Our target is a carrier domain-containing protein from Eubacterium, possibly just one domain of it: MNERITQCVLGAHNRILAEKHIEKESSIDMEIRPRNGITSESIVTLLLDIEDELDIDLDEYLPEIRKCRTIGQLIEIVEMACKK

Our starting design is a minibinder of 94 residues: SEELIKQMLKELSKIVKEGIKKEKDLDAFMDLVIKIYQVFKKYRKLIGEEVAKKQLKGLSPEQLKKEVKKAEKALKKAEKERVKNNPNLAELNQ

A model of the two together, with the target as the first chain:
């Protein structure tokens, strides 16, 4: 797993958790939506922050993202987008 | 343009109104994520990233109703000013 990509995704997710006052640090095994308080717009913001930081486009990977449940799964998808 | 901002907000309002009813279902939640993302990408190309990102603040049905009303007011104001500055446009708008 690429360290730069991993830190980018964990960092973006940690900002969402902090905004929603969830006192947990993101991790590879954590669910993208660990609590019902996390909204669809929060997850859109997560994706856009990743795209902005890594200068990538996730459009081709939306079917995979739709099935995604954990941060580790999201990291794998982002790694595929970065190799493009 | 004010018209494109209004269009984006109306698309978001429709998607959120339908999707928020089912957001406890994880499949429906992720469908809503994908739909909002796709609307953003569509309008980013039309009105630019900064303007499009501003429309993603507070995506509740109530907040989106307020933002649509603001966009309608801004559009009406812009049309009034355009008509004032070019009286020939008033005849074309009939």
């Amino acid at each position: 797993m690429n360290e730069r990509i991993t830190q980018c995704v964990l960092g973006a997710h940690n900002r969402i958790l902090a905004e929603k006052h969830i006192e947990k640090e993101s991790s590879i095994d954590m669910e993208i939506r660990p609590r019902n308080g996390i909204t669809s717009e929060s997850i859109v913001t997560l994706l856009l922050d990743i795209e902005d930081e890594l200068d990538i486009d996730l459009d081709e990977y939306l079917p995979e993202i739709r099935k995604c449940r954990t941060i580790g799964q999201l990291i794998e998808i982002v790694e595929m987008a970065c190799k493009k | 343009s004010e018209e494109l901002i209004k269009q984006m907000l109306k698309e978001l309002s429709k998607i959120v109104k339908e999707g928020i009813k089912k957001e406890k279902d994880l499949d429906a939640f992720m469908d809503l994520v994908i739909k909002i993302y796709q609307v953003f990408k569509k309008y980013r190309k039309l009105i630019g990233e900064e303007v499009a990102k501003k429309q993603l603040k507070g995506l509740s049905p109530e907040q989106l109703k307020k933002e649509v009303k603001k966009a309608e007011k801004a559009l009406k104001k812009a049309e009034k000013e355009r008509v004032k500055n070019n009286p020939n446009l008033a005849e074309l708008n009939q």

The site is a mostly helical patch of the target, where I43, V44, L47, L48, L62 and I65 form a hydrophobic surface. Around it lie the basic R33, R66 and R69, the polar T39 and S40, and the acidic E41, E51, D52, D57 and D59. The binder covers this patch mainly with its second helix.

All the structures here are predicted, and every change in binding is a computational model's judgment of them, not a measurement. Each round makes one mutation in the best design so far.

We begin in the binder's second helix with I34Y, which comes out behind in the prediction. The isoleucine rests against the target's L62. Tyrosine keeps that contact and also reaches R66, but the binder's M30 loses touch with the target's I65. The larger ring may be disturbing the packing next to it, and isoleucine stays.

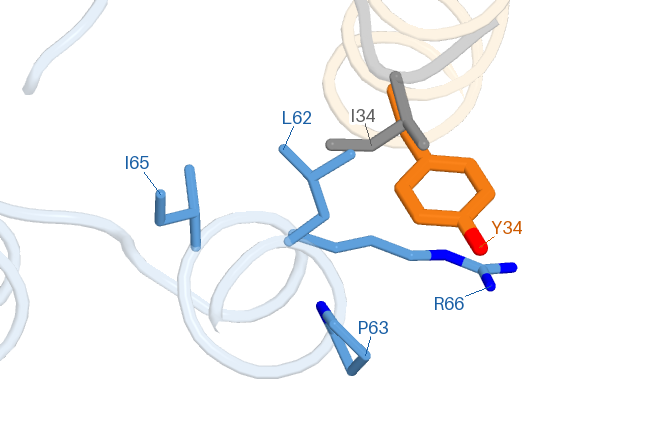
I34Y near the target's L62, P63, I65 and R66, with the old side chain in gray, the new one in orange and target residues in blue. Throughout, dashed lines are the polar contacts of just the one model drawn; a bond that most other predictions lack is treated as absent in the text.

Earlier in the same helix, L26I makes no real difference in silico. Leucine and isoleucine both lie against the target's R69, which suggests that this contact can accept either branching pattern in a side chain of this size. We keep the leucine.

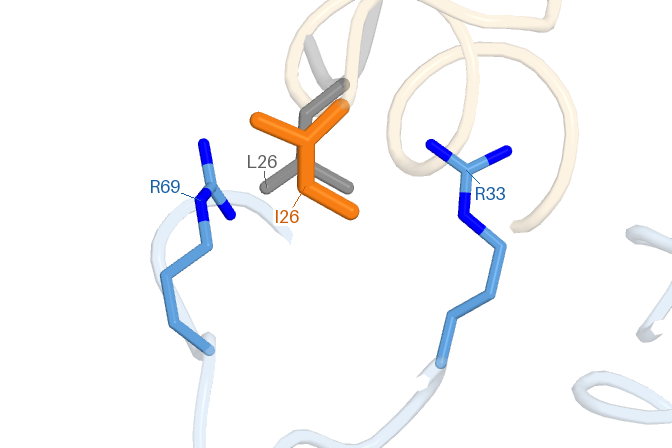
L26I beside the target's R33 and R69.

Next is E23V, in the loop leading into that helix, and it outperforms the starting design in silico. E23 makes a backbone hydrogen bond to the target's R33, whereas valine has no lasting contact. Nearby, however, the binder's L26 now meets the target's R33, F29 meets P34, and D31 settles against R66. The benefit is probably indirect, with the altered loop letting the helix sit more closely. E23V is carried forward.

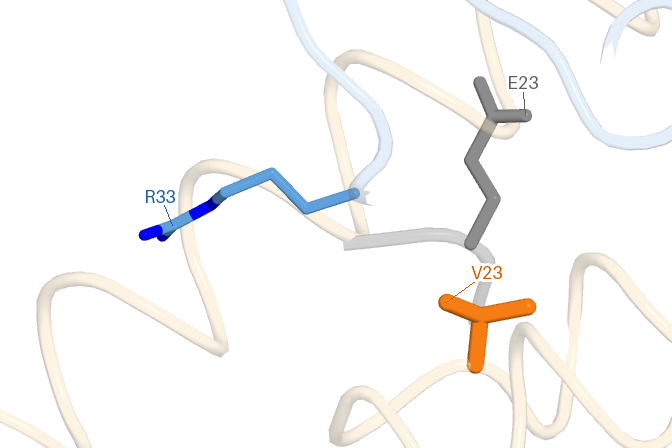
E23V with the target's R33.

L56E, in the third helix, falls far behind this new best in the prediction. The leucine lies against the target's E41, while the glutamate finds no stable partner. The binder shifts, its L26 leaving the target's R33 and R69 and its F29 leaving I43. A likely cause is repulsion, since the mutation puts an acid where the target already has one.

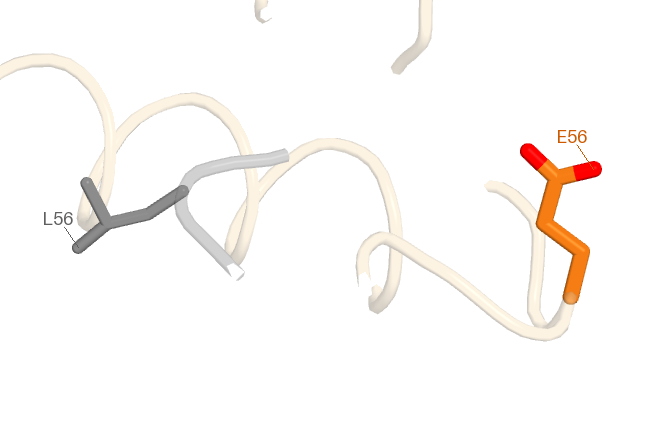
L56E, with the old binder superimposed on the new pose.

Back in the second helix, I36Q underperforms in silico. Glutamine retains the isoleucine's contact with the target's V44 and adds a hydrogen bond to S40. But the binder moves, and although new contacts form elsewhere, its Y37 comes off the target's V44 and its K53 loses a salt bridge to D52. A hydrogen bond seems a poor trade for a hydrophobic side chain here.

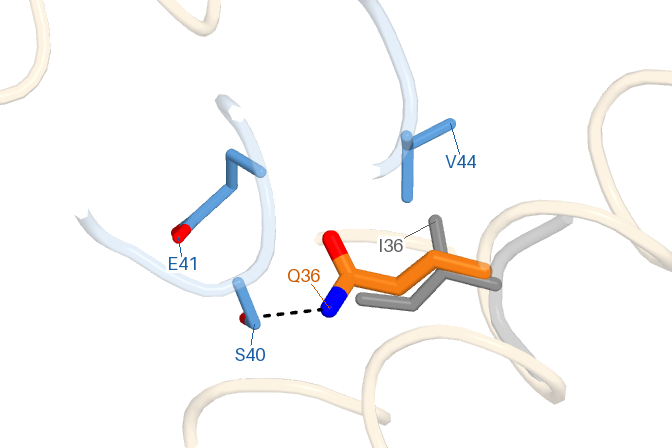
I36Q among the target's S40, E41 and V44.

With I34G, the design comes out far behind in the prediction. In the best design so far, I34 touches the target's L62 and I65. Glycine has no side chain to reach them, and the binder's Y37 also loses a hydrogen bond to the target's D59. Glycine may both leave a gap and loosen the helix. Taken with the tyrosine result, this points to a medium-sized hydrophobic residue as the best fit.

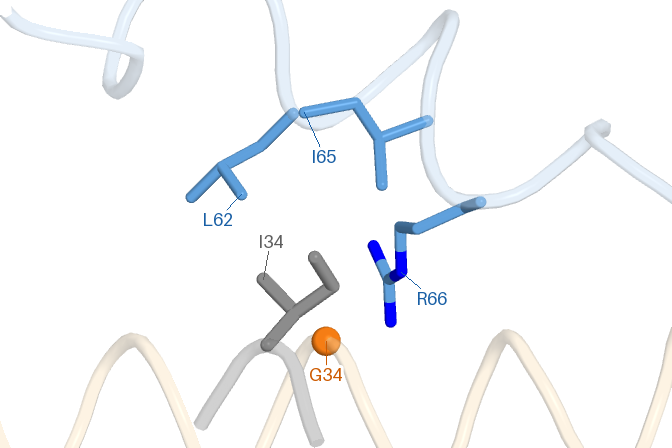
I34G facing the target's L62, I65 and R66.

We move to the fourth helix for E67D, which underperforms the best design so far in silico. The glutamate nestles against the target's S40 and hydrogen-bonds to its side chain and backbone. Aspartate keeps only the side-chain bond, and the binder's L59 loses contact with the target's E41. The charge is unchanged, so the likely problem is that aspartate is one carbon too short.

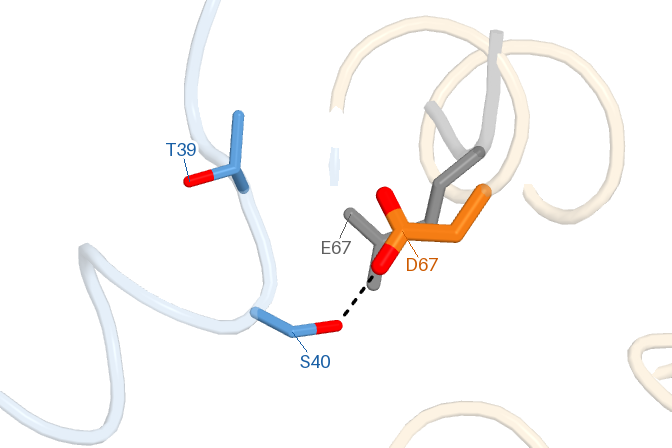
E67D next to the target's T39 and S40.

The prediction puts I36R far behind. Arginine hydrogen-bonds to the target's S40 and lies along S40 and E41, but it gives up the isoleucine's contact with V44. The packing that L26, F29 and D31 of the binder gained with E23V also disappears. Both polar replacements find S40 and both fare worse, which suggests that this position serves to cover V44 with a nonpolar surface.

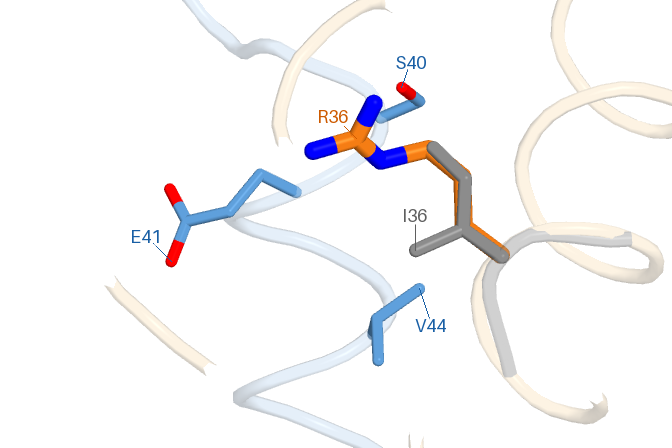
I36R with the target's S40, E41 and V44.

E67Y underperforms by a wide margin in silico. The model cannot place this binder on the target with confidence, so there are no new contacts to interpret. Plausibly, a bulky, neutral ring cannot reproduce the glutamate's hydrogen bonds to the target's S40.

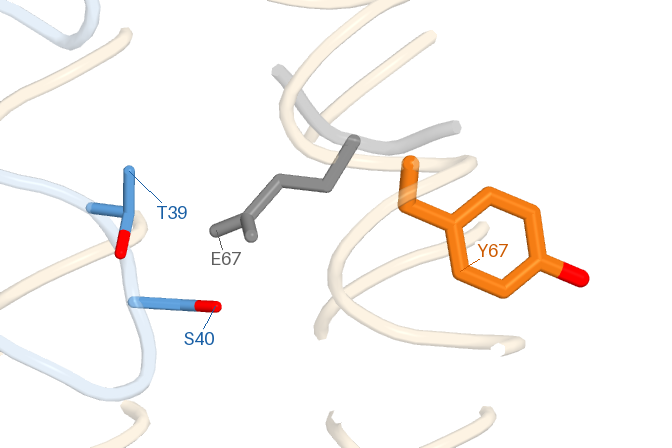
E67Y and the target's T39 and S40.

Then comes F40L, in the second helix, and it lands behind in the prediction. Both side chains touch the target's L48. The binder even gains contacts, from L56 to the target's V44 and through a salt bridge from K57 to the target's E19. The contacts alone do not explain the result, though leucine may cover L48 less fully than the ring does.

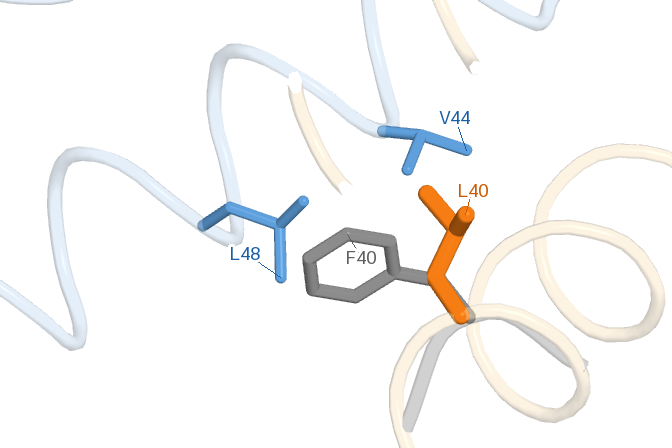
F40L beside the target's V44 and L48.

K35E, a charge reversal in the same helix, comes out ahead in the prediction. Neither lysine nor glutamate has a persistent contact with the target, so no direct interaction accounts for the gain. Longer-range electrostatics or an effect within the binder could be responsible. The best design so far now carries E23V/K35E.

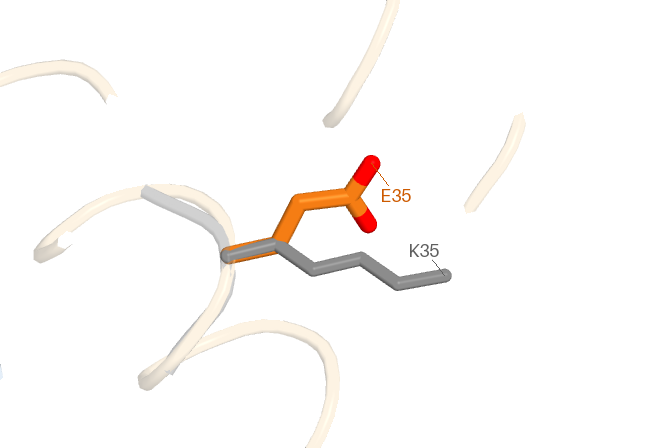
The old and new side chains of K35E.

In the third helix, Q55I heavily underperforms that design in silico. This position also stays clear of the target before and after, and the visible change is that the binder's L64 parts from the target's E41. Isoleucine might disturb how the third and fourth helices sit, but the contacts say little about why the drop is so large.

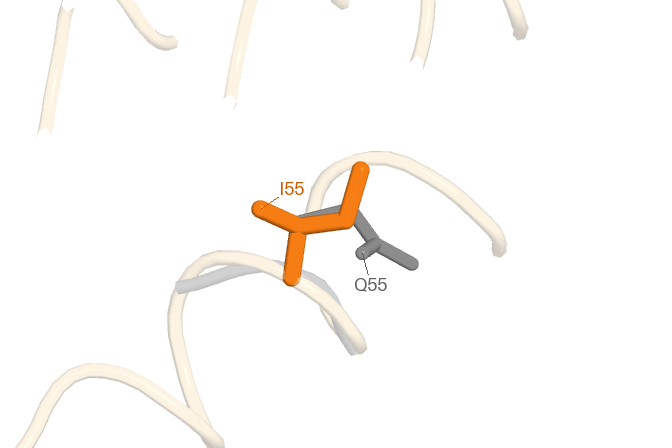
A close view of Q55I on the binder.

L89E, out in the fifth helix, finishes about level in the prediction. Neither residue engages the target. A salt bridge appears between the binder's E79 and the target's R33, but it brings no clear advantage, and the mutation is not kept.

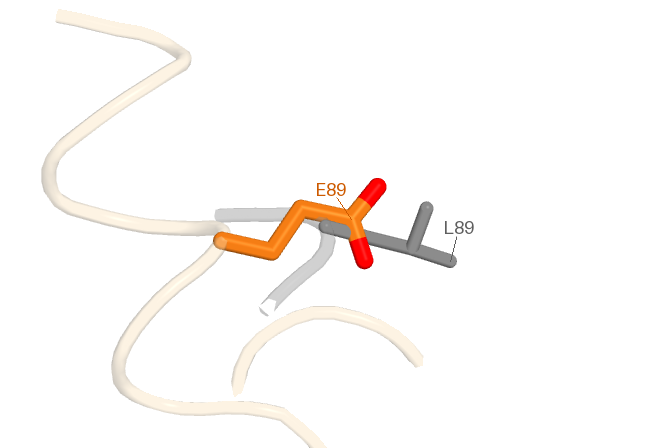
L89E, with the old binder overlaid on the new pose.

For F40Q, the result is a design far behind in the prediction. Glutamine still touches the target's L48, but it brings a polar amide to a hydrophobic partner. Despite some new contacts elsewhere, the binder's L26, D27 and F29 lose their packing against the target's R33, R66 and P34, respectively. Phenylalanine leads, leucine trails and glutamine trails badly, so both size and hydrophobicity appear to matter.

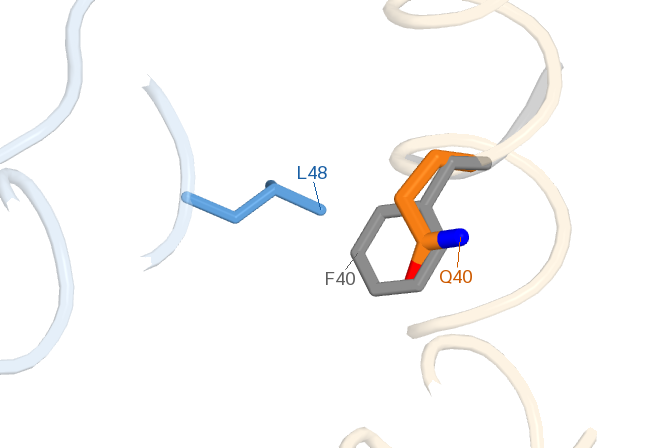
F40Q against the target's L48.

In silico, Q63E in the fourth helix roughly ties with the best design so far. Neither the amide nor the acid holds a contact with the target, which fits a position that is indifferent to this swap. Glutamine stays.

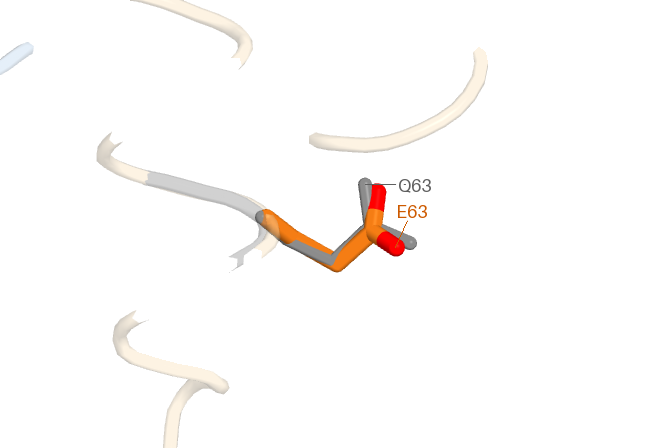
The binder's side chains for Q63E.

Near the start of the second helix, D27S underperforms sharply in silico. The aspartate lies against the target's R66 and forms salt bridges with R66 and R69, while the small, neutral serine holds neither. The binder also loses L26's contact with the target's R33, and hydrogen bonds from Y37 and E72 to the target's backbone at D59 and N36. The negative charge probably anchors this end of the helix.

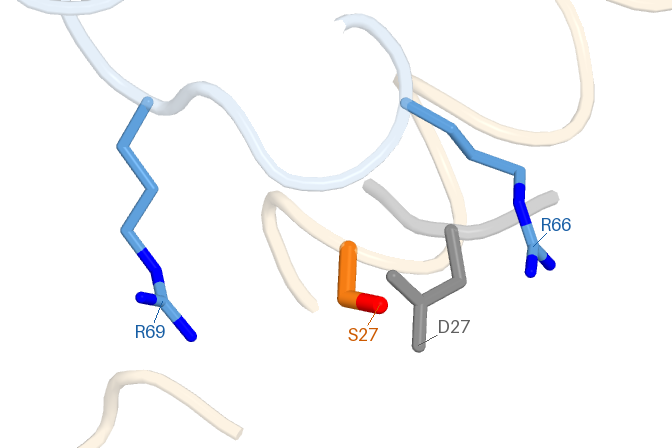
D27S near the target's R66 and R69.

At the same position, D27Y comes out far behind in the prediction. In place of the salt bridges, tyrosine only grazes the target's R66, K67 and R69. The binder shifts, gaining a salt bridge from its R44 to the target's D52 but losing contacts made by its L26, F29 and Y37. A small and a large neutral residue both fare poorly, so the missing charge is the likeliest common cause.

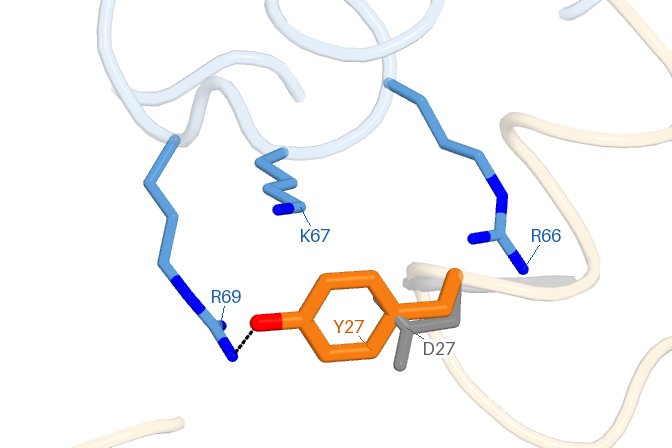
D27Y alongside the target's R66, K67 and R69.

The best design overall is E23V/K35E, which comes out far ahead of the start in the prediction and has a confidently modelled interface. Here is its sequence: SEELIKQMLKELSKIVKEGIKKVKDLDAFMDLVIEIYQVFKKYRKLIGEEVAKKQLKGLSPEQLKKEVKKAEKALKKAEKERVKNNPNLAELNQ

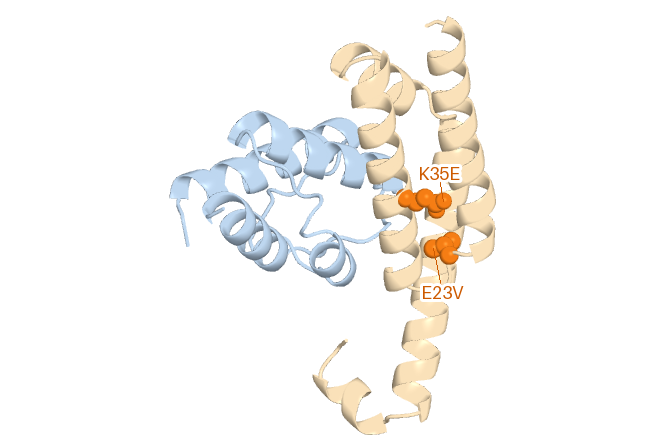
The final complex, with the target in pale blue, the binder in pale orange and the side chains of E23V/K35E as orange spheres.

So what does this target want from a binder? The predictions favor a hydrophobic face on the second helix, with a medium-sized I34 against the target's L62, a nonpolar I36 against V44 and a large aromatic F40 against L48. The binder's F29, M30 and V33 extend that face, while its Y37 and K41 reach the target's acidic edge around E51 and D59, although no mutation tests these positions directly.

Around that core, the predictions favor an acidic D27 for the target's R66 and R69, a glutamate at binder position 67 with enough reach for the backbone of the target's S40, and leucine at binder position 56 beside the target's E41 and V44. They also prefer V23 and E35, which seem to help without holding the target themselves, and Q55 over isoleucine.

The changes to avoid, on this computed evidence, are polar side chains on the hydrophobic face, shrinking or enlarging its well-fitted residues, neutralizing D27, shortening E67 or swapping it for a ring, and placing an acid next to the target's E41.